Q: What is the target?

A: A helix-turn-helix domain-containing protein from Eubacteriales, possibly just one domain of it. The site is mostly helical, with a few loop residues.

Q: Here is the target sequence: MIDMISFRELLINAKNGDEKALMEMFDLFRPMIENASRSANRKDEDLHDIIVMAFIQAISKFPIDKP

And the starting binder, a nanobody: QVQLVESGGGVVQPGRSLRLSCAASGFVLSIVLMGWYRQAPGKQRELVASINRASDIINYADSVKGRFTISRDNSKNTMYLQMNSLKPEDTAVYYCATKQVNPRTLRVIDHWGQGTQVTVSS

Structure prediction before any mutation:
Amino acid sequence: MIDMISFRELLINAKNGDEKALMEMFDLFRPMIENASRSANRKDEDLHDIIVMAFIQAISKFPIDKP
Amino acid sequence: QVQLVESGGGVVQPGRSLRLSCAASGFVLSIVLMGWYRQAPGKQRELVASINRASDIINYADSVKGRFTISRDNSKNTMYLQMNSLKPEDTAVYYCATKQVNPRTLRVIDHWGQGTQVTVSS
């Protein structure tokens, strides 16, 4: 199957700022991002922005050729 | 807003070197890609080199491979282009450009500098 090759290509495109790839990466992690963005059992918009920025930076730091 | 300031352009003889700098300021946290483009009179703007935030994805135009080197210093939010073995064909206005991700919309925004002239002539 090509799942690892698909993810590698998605990661490369997201690291290069491809808008579709970034959205696909976000969609893969959306439940985690939404969960982390809650305060007092409700969505916190400012916290959401902080979490999304951290996610973008994590994508940029994630190694392409990780063993 | 992101502001981009290019420097390092000038007039040089063929075979000489120049180093361009592009300093980014403002809201720089979500800049994911930086690059240099060039446009000669009467020609379309073309990509010269690009480098992502981690510096692990680097691209060059075929015409500059082996002569130009792109790098970045994330602590200074500055990108560099070392241009060696310059040719008259390299004469152009060089533009710094960035791709920035908007965390609210996930839209990608392109930012451009004002450009710096590089002239290679006898």

How should I read the results?

A: Every structure and binding effect here is computed, and would take experiments to confirm. Numbering is sequential along each chain, not an antibody scheme. Residues belong to the binder unless marked as the target's.

Q: Round 1 is A54R/R107N. A54 in CDR2 grazes target K15 and S60, while R107 in CDR3 forms a salt bridge with target E19. Should I expect this to leave binding intact, or change it?

A: Expect a change for the worse. The variant cannot be placed reliably. Losing the charge pair or crowding position 54 could each be responsible.

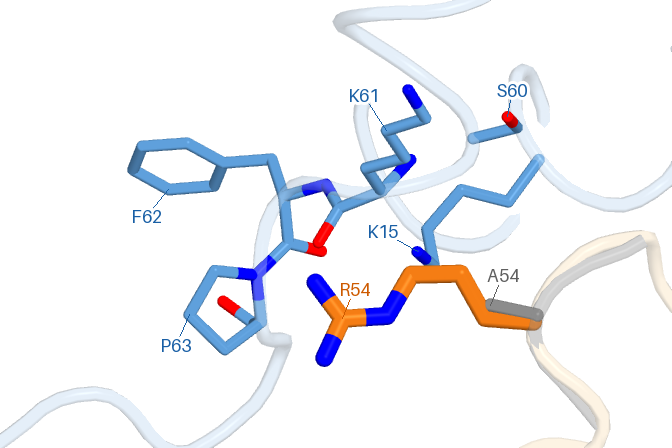
A54R overlaid on the earlier pose near target K15 and S60, with the old side chain gray, the new one orange and target residues blue. The close-ups each come from a single predicted structure, whose polar contacts are dashed; the text goes by what most predictions agree on, which may be fewer bonds.

Q: Round 2 is D56S. D56 in CDR2 pairs with target K15 and rests against target I64. True or false: the variant binds less tightly than the running best.

A: True, it is predicted to bind less tightly. Its contacts are uncertain, but this lone edit suggests that the negative charge facing target K15 matters.

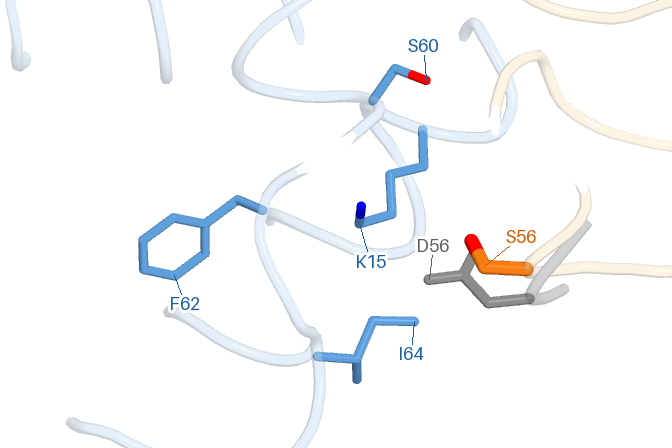
D56S with target K15, S60, F62 and I64.

Q: In round 3, what happens to binding with S30N/A54G? S30 in CDR1 has no stable contact, and A54 brushes target K15 and S60.

A: Binding probably improves, and this becomes the running best. N30 settles against target M53, which F27 stops touching, and G54 just reaches target S60. The new contact or glycine's flexibility may help, but the edits are not separated.

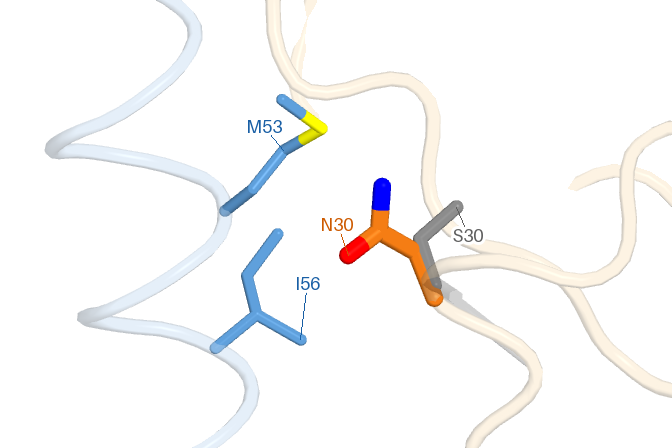
S30N with target M53 and I56.

Q: Round 4 is D56W/V101F/L106Y. D56 pairs with target K15. In CDR3, V101 lies against target L22 and I56, and L106 against target M23 and F26. Does this improve binding, or is it a liability?

A: It's a large predicted liability, leaving no trustworthy pose. Aromatic rings may overfill the hydrophobic patch, and tryptophan cannot replace the salt bridge.

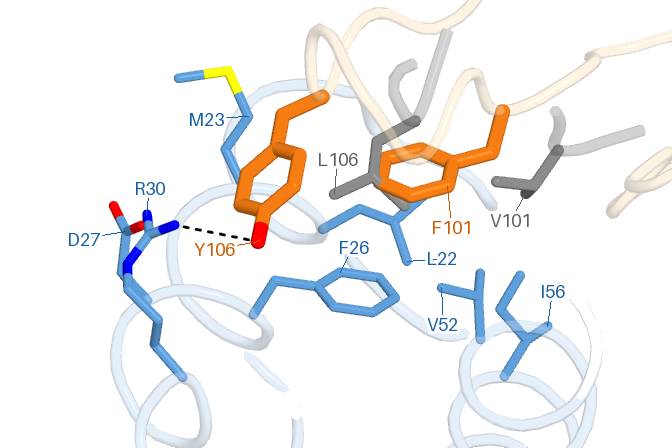
L106Y and V101F with target L22, M23, F26 and I56.

Q: Round 5 is L106I alone, at the leucine against target M23 and F26. Claim: the variant and the running best bind about equally. True or false?

A: True, as modelled, so the edit is not kept. I106 holds both contacts and adds target L22, while K99 meets target G17 and R107 leans on target E19. The patch seems to accept either isomer, with no clear gain from the extra contacts.

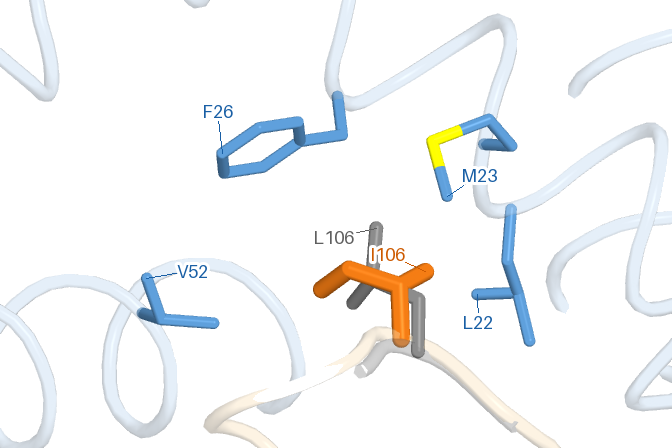
L106I with target L22, M23, F26 and V52.

Q: Round 6 is L29G/D56K/R104N. L29 in CDR1 has no lasting contact, D56 pairs with target K15, and R104 in CDR3 with target D49. Should I expect binding to hold or change?

A: Expect it to change, much for the worse. No dependable pose emerges. Plausibly, both salt bridges vanish and K56 repels target K15.

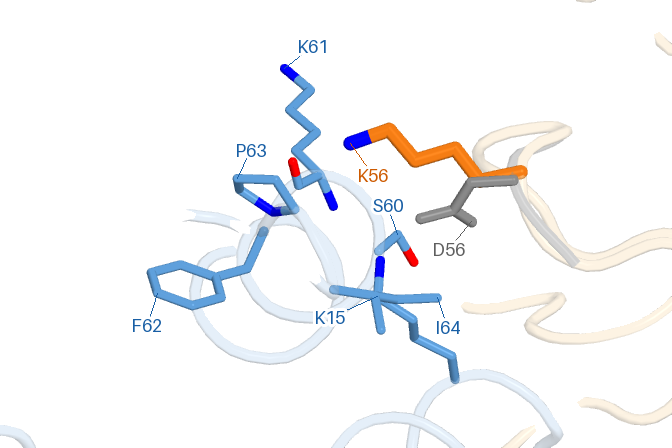
D56K overlaid on the earlier pose near target K15, K61 and I64.

Q: Round 7 is N52S/L106N/R107I. N52 in CDR2 skims target K15 and N16, L106 covers target M23 and F26, and R107 pairs with target E19. True or false: this binds less tightly than the running best.

A: True, by prediction. N106 keeps only target F26, I107 hardly reaches target E19, and I57 leaves target N16. These losses apparently outweigh the gains, which include S52 against target K15 and a hydrogen bond from N59 to target N16.

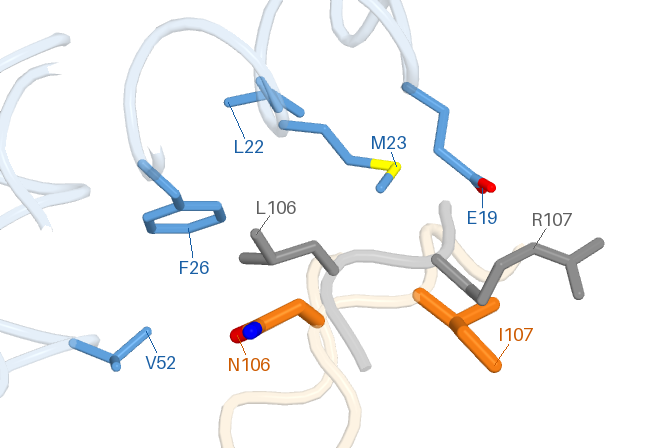
L106N and R107I with target E19, M23 and F26.

Q: Round 8 is L33N/R53S/L106K. L33 in CDR1 touches target N16, R53 in CDR2 lies along target Q57 and S60, and L106 covers target M23 and F26. What happens to binding?

A: It probably improves, and all three edits carry forward. N33 and K106 keep the old partners, the lysine presumably through its hydrocarbon stem. S53 only grazes target S60, and V101 loses target L22. The contacts don't explain the gain.

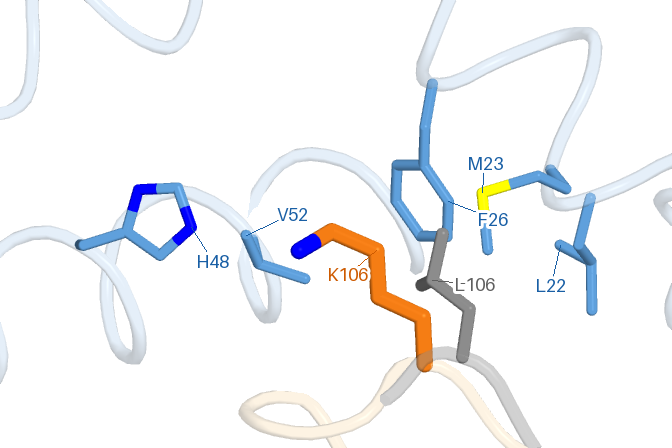
L106K with target M23, F26 and H48.

Q: Round 9 is N52E, at the asparagine lightly touching target K15 and N16. Does it improve binding, or is it a liability?

A: It's a severe liability in the prediction, with no reliable pose. Despite the nearby lysine, glutamate may be too long for this spot, or too costly to bury.

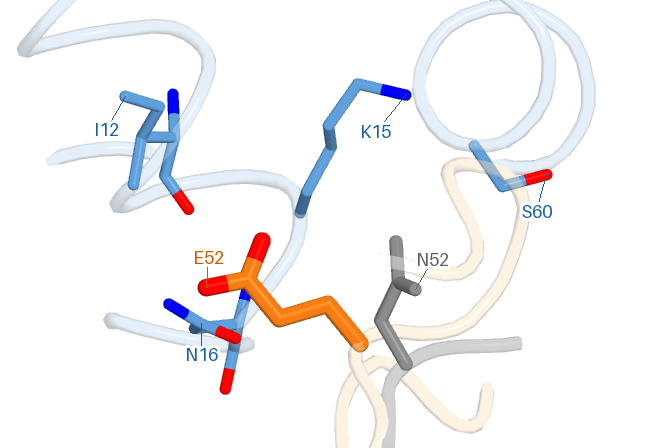
N52E overlaid on the earlier pose near target K15 and N16.

Q: Round 10 is V32I/S53L/K106L. V32 in CDR1 skims target K15, G17 and I56, S53 grazes target S60, and K106 lies across target M23 and F26. Claim: binding about equals the running best's. True or false?

A: False; the variant is predicted to bind worse. I32 brushes more neighbours, L53 rests on target S60, L106 keeps both partners, and V101 regains target L22. Crowding at 32 is possible, but the contacts offer no clear cause.

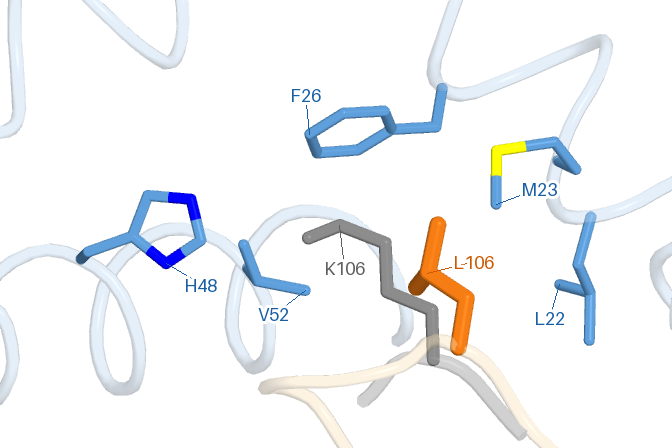
K106L with target L22, M23 and F26.

Q: Round 11 is L29Y/S53I. L29 now rests on target M53, and S53 grazes target S60. Should I expect binding to stay intact, or change?

A: Expect it to stay intact; the running best stands. Y29 and I53 make the same contacts as before, suggesting room for larger side chains but little reward.

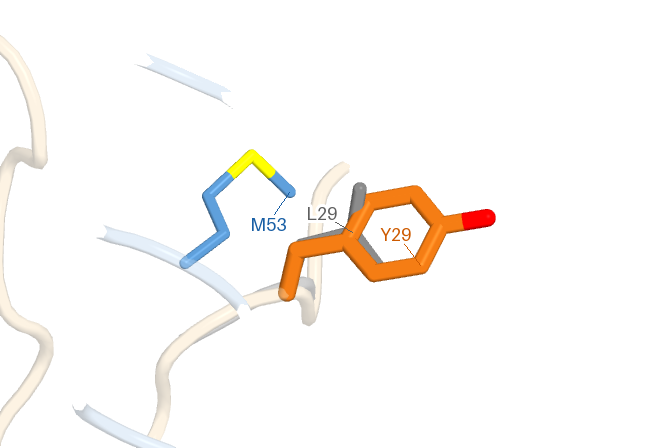
L29Y with target M53.

Q: Round 12 is I57E/R104K. I57 in CDR2 sits among target I12, K15, N16 and I64, and R104 forms salt bridges with target E45, D46 and D49. True or false: this binds less tightly than the running best.

A: False; computed binding is roughly equal, and neither edit is kept. E57 loses target I12, but both it and N59 hydrogen-bond to target N16. K104 pairs with target D49 alone. The new bonds may offset the losses.

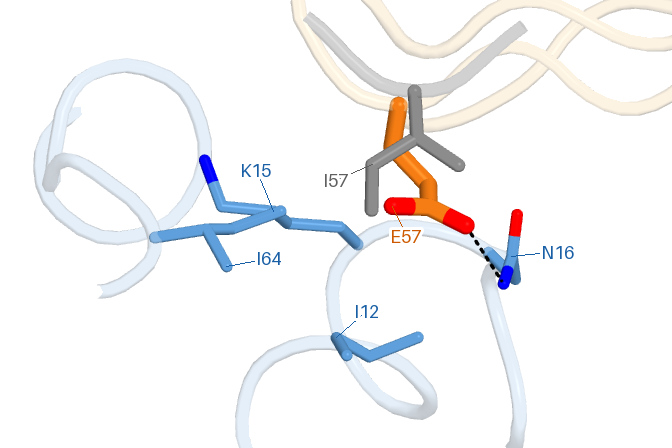
I57E with target I12, K15, N16 and I64.

Q: Round 13 is V32A/S53G/D56Q. V32 skims target K15, G17 and I56, S53 grazes target S60, and D56 pairs with target K15. What happens to binding?

A: It probably deteriorates sharply, and the pose is unresolved. Losing the charge at 56 would fit round 2, though the two smaller side chains may contribute.

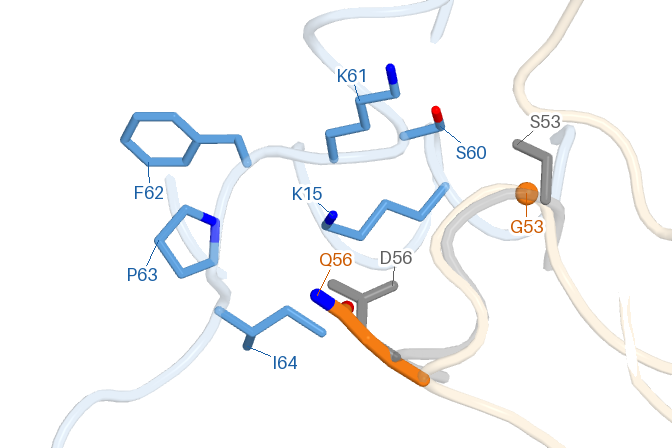
D56Q and S53G with target K15, S60 and I64.

Q: Round 14 is N52T, again at the asparagine skimming target K15 and N16. Does it improve binding, or is it a liability?

A: It improves predicted binding and joins the running best. T52 sits firmly against both residues, and N33 gains hydrogen bonds to the side chain and backbone of target N16. The compact, branched threonine may fill the space while helping to position N33.

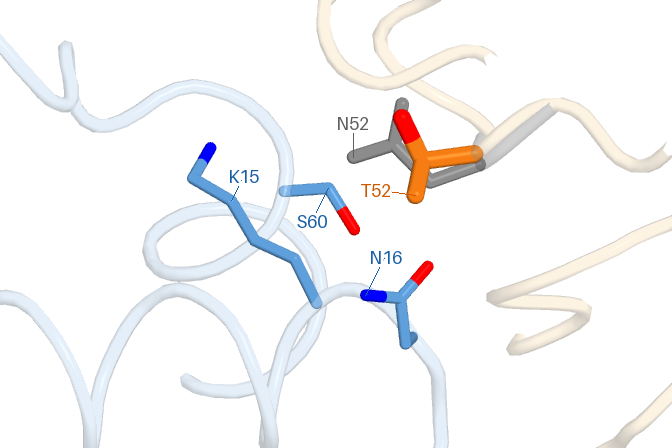
N52T with target K15, N16 and S60.

Q: Round 15 is I31V, at a CDR1 residue with no persistent target contact. Claim: the variant and the running best bind about equally. True or false?

A: True, as computed, so I31 stays. V31 also lacks a stable contact, which probably explains the tolerance, although N59 gains a hydrogen bond to target N16.

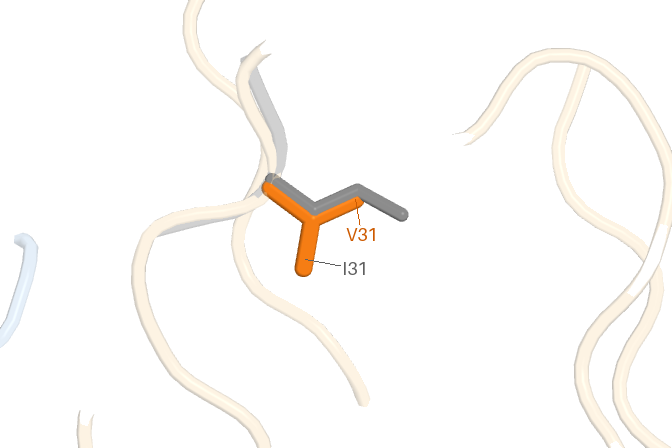
I31V, with no target residue close enough to draw.

Q: Round 16 is V32H/I57F. V32 brushes target K15, G17, I56 and S60, and I57 lies against target I12, K15 and I64. Should I expect binding to hold or change?

A: Expect a large change for the worse. H32 hydrogen-bonds to the backbone of target A14 and K15 and presses on target I56. However, N30 loses target I56, N33 its side-chain bond to target N16, and F57 misses target I12. The rings may disturb a close fit.

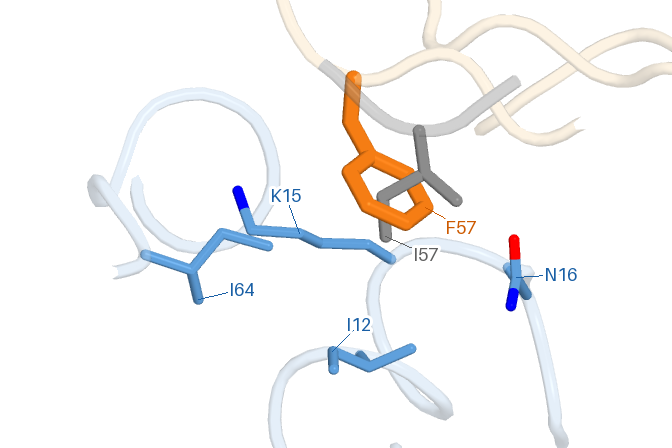
I57F with target I12, K15, N16 and I64.

Q: Round 17 is S53M. S53 now hydrogen-bonds to target S60. True or false: the variant binds less tightly than the running best.

A: False; modelled binding is roughly equal, and S53 stays. M53 merely brushes target S60, N33 loses its bond to the backbone of target N16, and R104 its bridge to target D46. Those interactions seem dispensable.

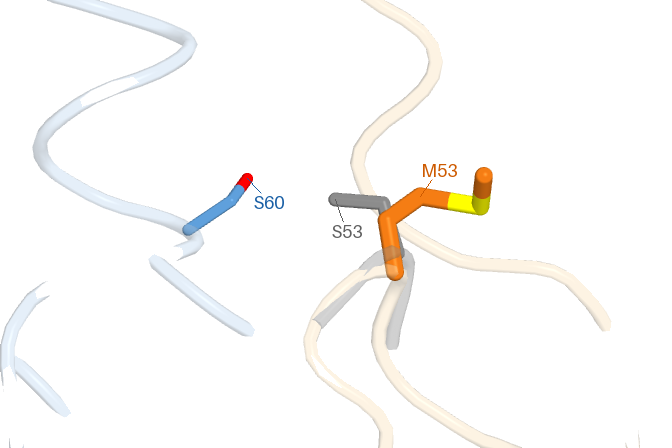
S53M with target S60.

Q: Round 18 is N33Q. N33 rests on target N16 and hydrogen-bonds to its side chain and backbone. What happens to binding?

A: It probably stays level, so N33 remains. Q33 keeps the contact without the hydrogen bonds, suggesting that they alone don't explain round 14.

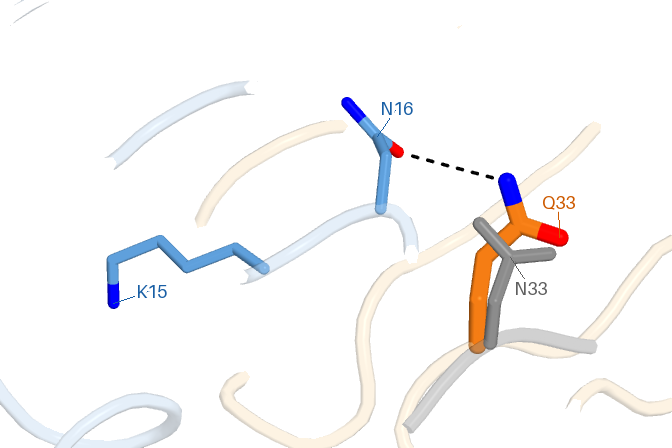
N33Q with target K15 and N16.

Q: Round 19 is D56E/I57D/R104N. D56 pairs with target K15, I57 touches target I12, K15 and I64, and R104 bridges target D46 and D49. Does this improve binding, or is it a liability?

A: It's a major predicted liability, with no credible pose. E56 keeps the charge but lengthens its reach, D57 sacrifices hydrophobic surface, and N104 cannot form salt bridges. Any of these could contribute.

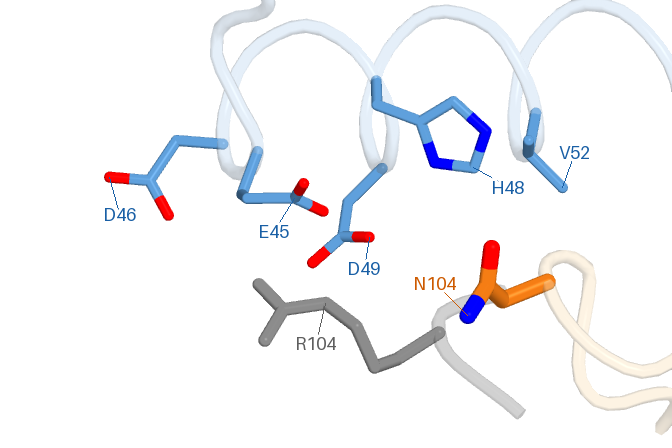
R104N overlaid on the earlier pose near target E45, D46 and D49.

Q: Which design is best overall?

A: The one from round 14, carrying S30N/L33N/N52T/R53S/A54G/L106K: QVQLVESGGGVVQPGRSLRLSCAASGFVLNIVNMGWYRQAPGKQRELVASITSGSDIINYADSVKGRFTISRDNSKNTMYLQMNSLKPEDTAVYYCATKQVNPRTKRVIDHWGQGTQVTVSS

It is predicted to bind far better than the start, with moderate confidence in its interface.

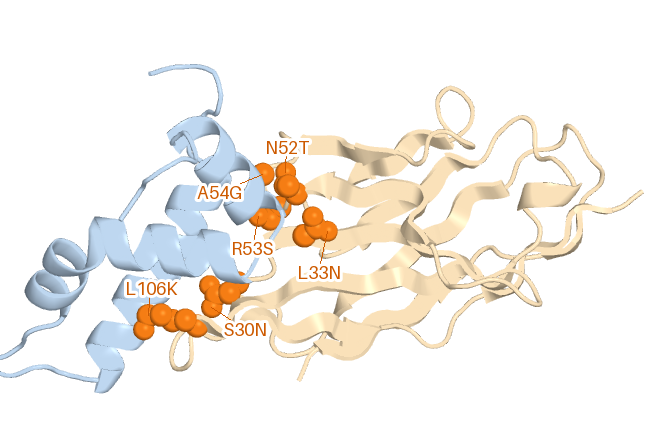
The final complex, target pale blue and binder pale orange, with side chains that differ from the start as orange spheres.

Q: What does this target want from a binder?

A: In CDR2, the predictions favor aspartate at 56 facing target K15 and threonine at 52 against target K15 and N16, both supported by single edits. Nearby, I57 meets target I12 and I64. In CDR1, an amide at 33 suits target N16, and N30 covers target M53 and I56.

In CDR3, where the evidence comes mostly from combined edits, they favor positive charges at 104 and 107, facing target D49 and E19 respectively. V101, P103 and a side chain with ample aliphatic surface at 106, lysine included, cover the hydrophobic patch.

Positions 29, 31 and 53 appear tolerant. The predictions argue against removing the charge at 56 or placing glutamate at 52 and, less certainly, against aromatic rings at 32, 57, 101 and 106.